User: The target is B9 domain-containing protein 2.

Target sequence: MAEVHIIGQIIGASGFPQHSLFCKWGLHTGGAWKLLSGVVEGQTQVDHPQNDDMAFWSHPIDMHFATKGLQGWPKLHLQVWHQDTFGRNELYGYSFLHIPSTPGTHTLLSPTWRPLGTWQEQICQMFVGGGPQLKSASLIYGGSDRYRLQTVAMGQVHLELTVILRNFERYGVESS

Starting binder: SNDFYILIIMILEADAEMADNMSREELIQNRNDSKKLLRVVKAYLKKTEDPEARKYLRKIIYDLRQLIKKLEELLQ

Predicted starting complex, target first:
């Protein structure tokens, strides 16, 4: 049984137009993956920086999985939200990144984005056009292709994640 | 890859949370667009054989129905 530990933190965010940010996160894995310990979703506190251009959360990430194969490798999705003085929440950006498959400590800068226009219409066109299965993940984030979601770039999320692998030798992956 | 479906689910969850802050015009537009998307996704599910994709598509359908229900309640 192969195992993966993902340990680290969602450090903070930079490049957003307002302070009082928080981040919602979730981790998706394929069907061959089983959570052994930790949680696969969470939310940071709201950060209220005084004179800093960066929000700091230092939100811990600690997950341990067993897997039967390499398919369905963990993917982290993030949402950066702004909370106004009335407690109302506004979504500022989405991010989606693959957890590194190389063991060791990784410093990651995850860019965020928002859909341009009516996102439902763009998604409808993708389904009518034969569906998303036939295309790579880059279809959503890259360029102005007919089958790509048009987006505007937003700020970025800063992460530090350590990936620890055990018993991956049978799949041709070095674990140390 | 199922990245596309995960993205749709993430956006649907965010829209549902923001619905209370939408203007009446925005609520109407979102409801109408969400109803159109629901029809398209349901049709696509009928043609989809991959079990993992079907799981995500059923989740998207459920989330769309919940969003539409909330939008209609807010429009009353």

Advisor: The structures and binding outcomes here are all predictions, with no experimental measurements behind them.

User: Relative to the starting binder, would F4Y+A14S+V40T be expected to raise or lower binding?

Advisor: Lower it sharply, most likely. Originally, binder Phe4 nestles against target Ile123, Met126, Phe127 and Pro132, Ala14 against target Trp81 and Tyr94, and Val40 against target Cys124, Phe127 and Val128. The mutant cannot be placed reliably. Each swap brings a hydroxyl to a largely nonpolar contact, which may be costly, but none can be singled out.

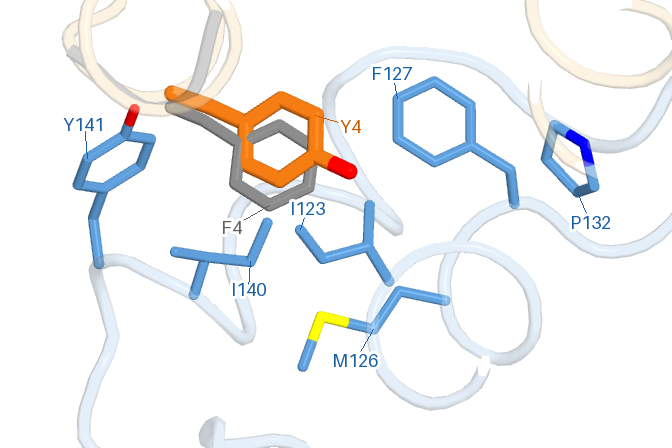
F4Y near target Ile123, Met126, Phe127 and Pro132, with the old side chain gray, the new one orange and target residues blue. Dashes in these pictures mark polar contacts in a single prediction; only those that persist from model to model count as bonds in the text.

User: Is binding lost with S1N?

Advisor: No, it's predicted to be preserved. Neither serine nor asparagine at the binder's N-terminus holds a lasting contact with the target. The starting binder remains the current lead.

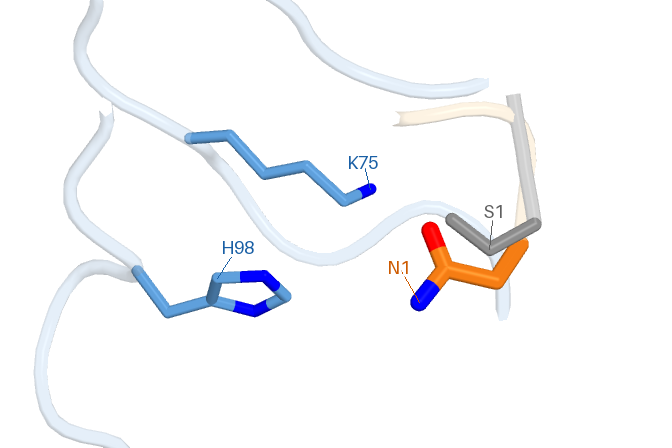
S1N with target Lys75 and His98.

User: Does N21D+S34D+Y44E bring about stronger binding than the current lead's?

Advisor: No, modelled binding roughly matches it, so the lead stays. Binder Asp21 still touches target Arg88 but loses asparagine's hydrogen bond to the target's Asn89 backbone. Binder Asp34 keeps the bond to target Gln120, and Glu44 retains target Phe127 while leaving Gly131.

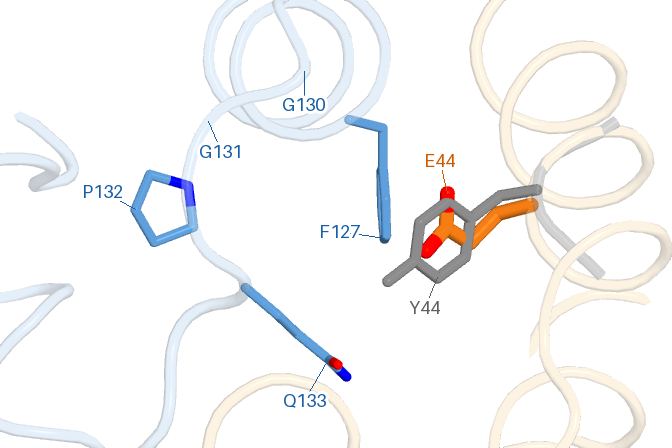
Y44E with target Phe127, Gly131 and Pro132.

User: Does L37A reduce the binder's affinity?

Advisor: Yes, predicted affinity falls steeply. Leu37, on the binder's second helix, fits against target Trp119, Gln120, Ile123 and Cys124, whereas alanine only grazes Cys124. Binder Phe4 also loses target Ile123. The shorter side chain probably leaves a hollow in the hydrophobic interface.

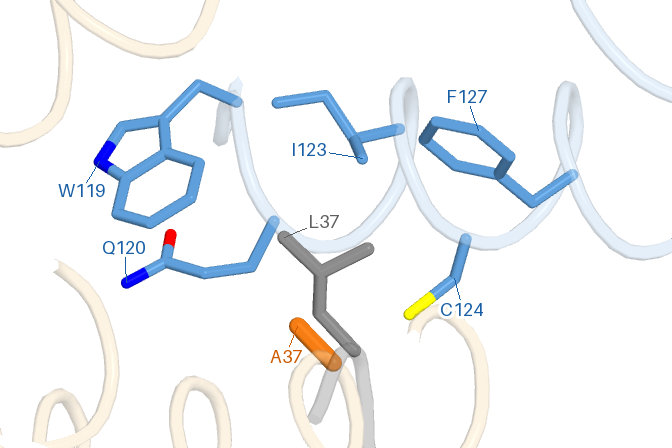
L37A with target Trp119, Gln120, Ile123 and Cys124.

User: Is the D33L mutant worth pursuing for binding?

Advisor: Yes, it's predicted to bind better and becomes the current lead. On the binder's second helix, Asp33 meets only target Gln120, while leucine also reaches Thr118. Binder Leu37 gains target Phe127 too. The broader packing may account for the gain.

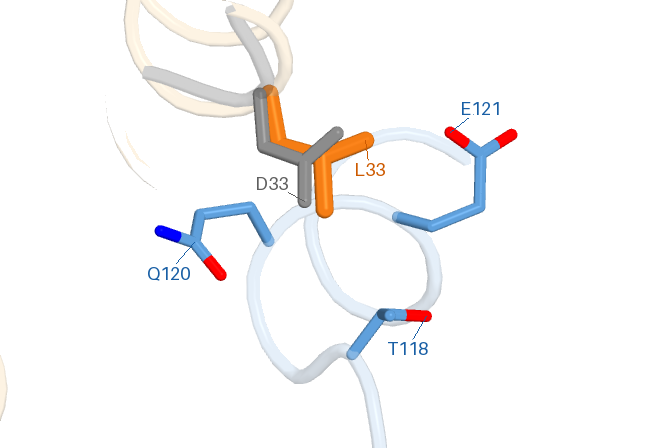
D33L with target Thr118, Gln120 and Glu121.

User: Any binding benefit from I11L+L12I+S34N?

Advisor: Yes, a predicted benefit, and these swaps join D33L in the current lead. On the binder's first helix, Leu11 keeps target Tyr94 and Trp119 and adds Pro115, while Ile12 stays on Trp119. Binder Asn34 preserves the hydrogen bond to target Gln120 and also rests against it.

Elsewhere, binder Asp3 gains a salt bridge to target Lys75 and binder Asp15 a hydrogen bond to target Gln120, though bonds to target His98, Gln79 and Asn89 disappear. Leucine, branching farther from the backbone, may fit position 11 better, but this mutant cannot separate the swaps.

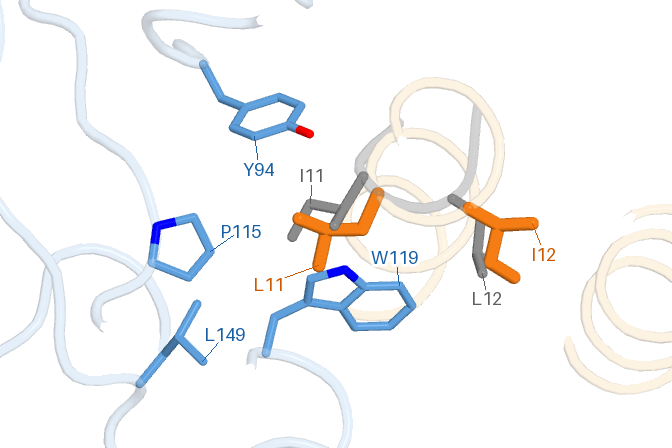
I11L+L12I with target Tyr94, Pro115 and Trp119.

User: Would L33D be expected to raise or lower binding relative to the current lead?

Advisor: Neither; predicted binding is about unchanged. Restoring the binder's aspartate keeps target Gln120 but gives up Thr118 and Glu121. Leucine's earlier advantage therefore seems to depend on the surrounding sequence. The lead keeps Leu33.

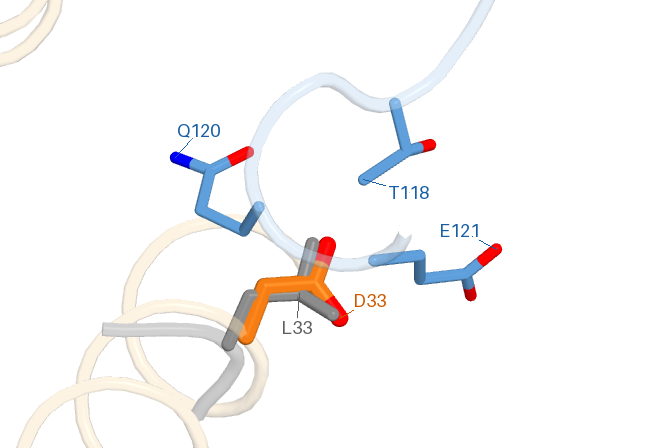
L33D with target Thr118, Gln120 and Glu121.

User: Is binding lost with F4M+N34P+L57I?

Advisor: Yes, computed binding declines. Binder Met4 keeps target Met126 and Pro132 but misses Ile123 and Phe127, which the phenyl ring reaches. Binder Pro34 loses target Gln120, and Ile57, on the third helix, loses target Phe127. Proline may also strain the second helix, so any of these swaps could contribute.

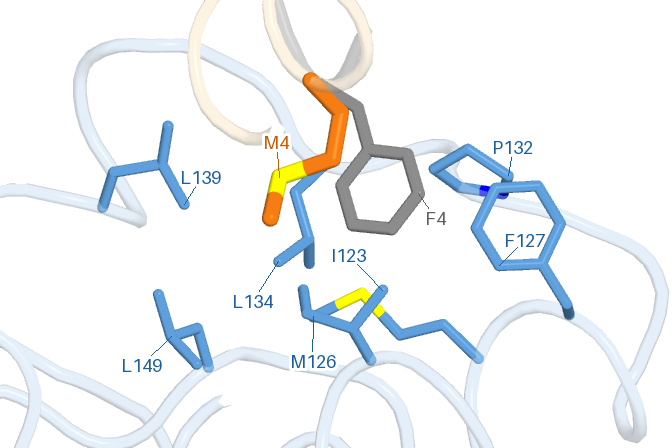
F4M with target Ile123, Met126, Phe127 and Pro132.

User: Does I6M give stronger binding than the current lead?

Advisor: No, binding is predicted to weaken. Ile6, on the binder's first helix, lies against target His28, His77 and Phe96. Methionine keeps the histidines but loses Phe96, suggesting that a compact, branched side chain suits this aromatic surface better than a flexible one.

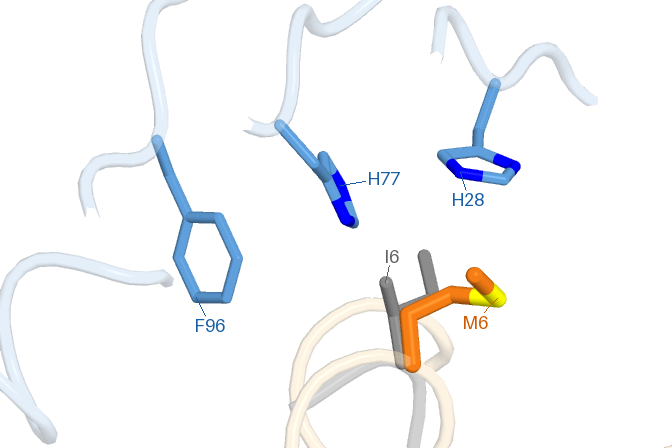
I6M with target His28, His77 and Phe96.

User: Does D3Y+L11I+Y44E reduce affinity?

Advisor: Yes, modelled affinity seems to decrease. Binder Tyr3 adds contacts with target Phe96, Lys135 and Ser136 but forfeits the Lys75 salt bridge. Binder Ile11 loses target Pro115, and Glu44 loses target Gly131 and Pro132. Since an earlier mutant tolerates Y44E, the other swaps are likelier causes.

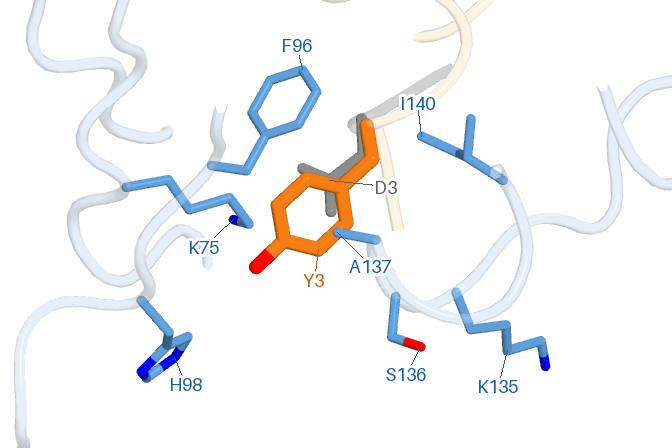
D3Y with target Lys75, Phe96, Lys135 and Ser136.

User: Is S1D worth pursuing?

Advisor: Not for binding, which is predicted to stay about level, so the lead keeps Ser1. That serine only brushes target Lys75, while aspartate forms a salt bridge with it. An ion pair at a mobile chain end may add little, especially when binder Asp3 already pairs with that lysine.

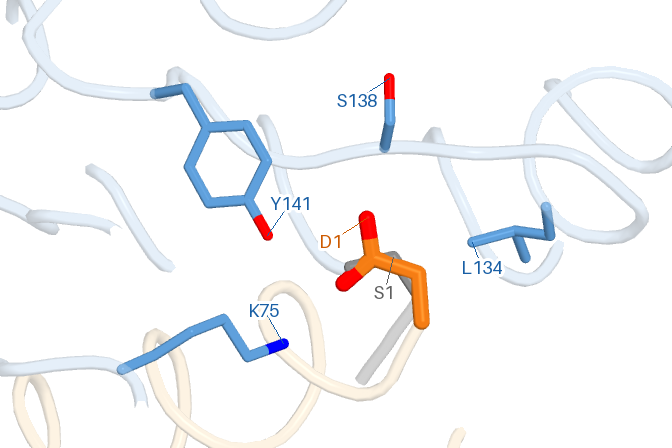
S1D with target Lys75, Ser138 and Tyr141.

User: Any binding benefit from N34S+A43K+L45F?

Advisor: No predicted benefit or harm, and the current lead stands. Binder Ser34 packs less than asparagine but still hydrogen-bonds to target Gln120. Binder positions 43 and 45 have no persistent target contact before or after. This suggests that S34N is not the main source of the earlier gain.

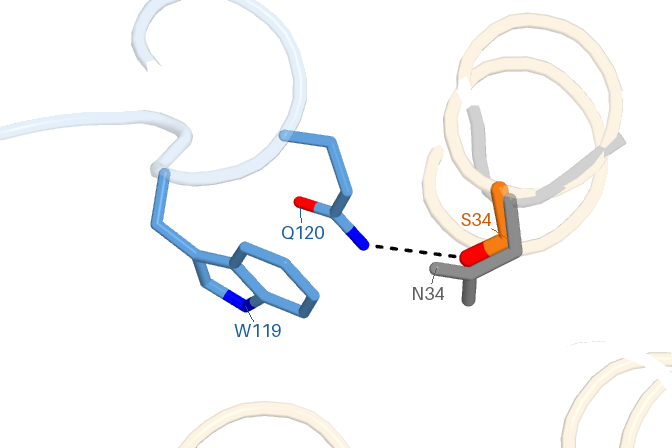
N34S with target Trp119 and Gln120.

User: Would L7W be expected to raise or lower binding?

Advisor: Lower it greatly, by prediction. Leu7, on the binder's first helix, sits against target Phe96 and Trp113. Tryptophan keeps Trp113 and reaches target Leu149, but both it and binder Met10 lose Phe96. The bulky ring probably disturbs a close fit against the target's strands.

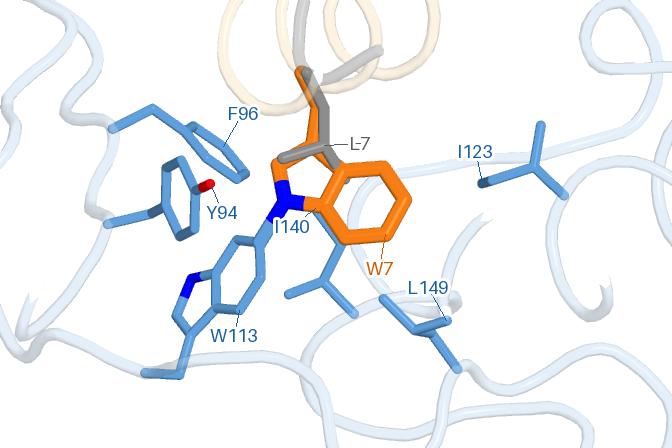
L7W with target Phe96, Trp113 and Leu149.

User: Is binding lost with K36D+L37R+V41G?

Advisor: Yes, predicted binding drops drastically, and no dependable bound arrangement emerges. In the lead, Lys36 just skims target Cys124, Leu37 meets target Trp119, Ile123 and Cys124, and Val41 touches target Phe127. Arginine would put charge into that greasy patch, while glycine would remove packing and could loosen the helix. Both are plausible causes, but neither is isolated.

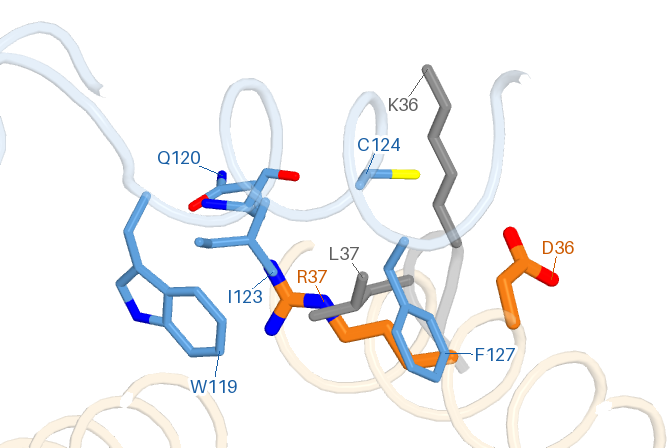
K36D+L37R with target Trp119, Ile123, Cys124 and Phe127.

User: Does D3E+L11V+N21H bring about stronger binding?

Advisor: No, computed binding weakens. Binder Glu3 touches target Lys75 and Phe96 but lacks aspartate's salt bridge despite having the same charge. The smaller binder Val11 misses target Pro115, while His21 stays on target Arg88. Binder Asp15 also loses its bond to target Gln120. D3Y+L11I+Y44E shares these losses, which points to positions 3 and 11 without distinguishing them.

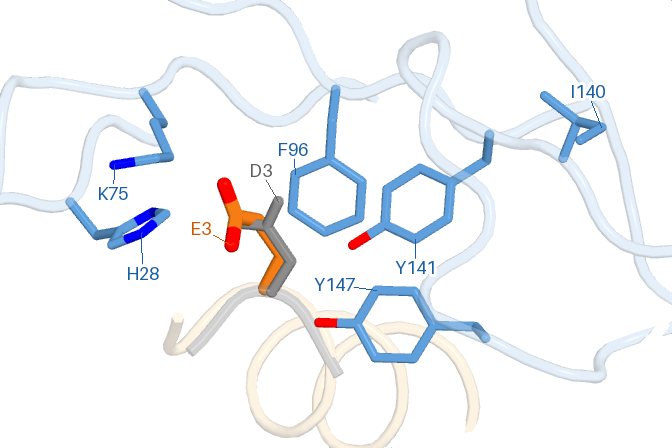
D3E with target His28, Lys75 and Phe96.

User: Which design comes out best overall?

Advisor: The one carrying I11L+L12I+D33L+S34N, which is predicted to bind far better than the start and has a confidently modelled interface.

Final sequence: SNDFYILIIMLIEADAEMADNMSREELIQNRNLNKKLLRVVKAYLKKTEDPEARKYLRKIIYDLRQLIKKLEELLQ

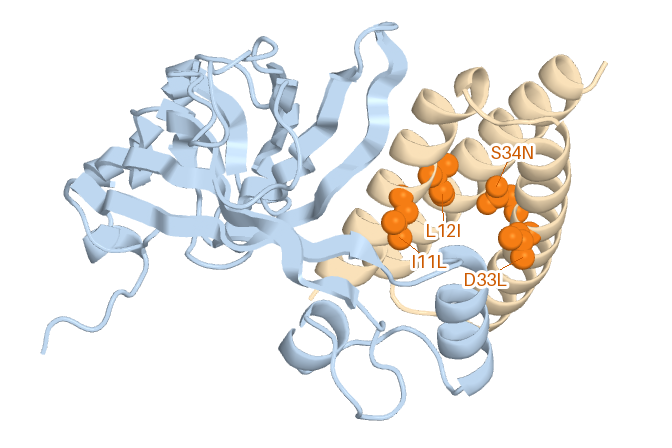
The final complex, with the target pale blue, the binder pale orange and the side chains that differ from the start as orange spheres.

User: What does this target want from a binder?

Advisor: The predictions favor closely fitted hydrophobic side chains on two surfaces. The target helix bearing Trp119, Ile123 and Phe127 takes an aromatic binder Phe4 and an aliphatic Leu37, supported by Ile8, Ile12, Val40 and Val41. The target strands bearing Trp81, Tyr94, Phe96 and Trp113 take branched binder Ile6 and Leu7, alongside Met10, Ala14 and Met18. Binder Leu11 spans both surfaces. Single swaps support Ile6, Leu7 and Leu37, while the case for Phe4 and Leu11 rests on combined swaps.

At the edges, the predictions appear to favor binder Asp3 pairing with target Lys75, and binder Asp15 and a small polar residue at 34 hydrogen-bonding to target Gln120. Binder position 1 is tolerant, as is 33 in the final sequence.

They disfavor alanine at binder position 37, tryptophan at 7 and methionine at 6. Less certainly, they argue against adding hydroxyls or charge to the central hydrophobic contacts, and against proline or glycine within the binder's second helix.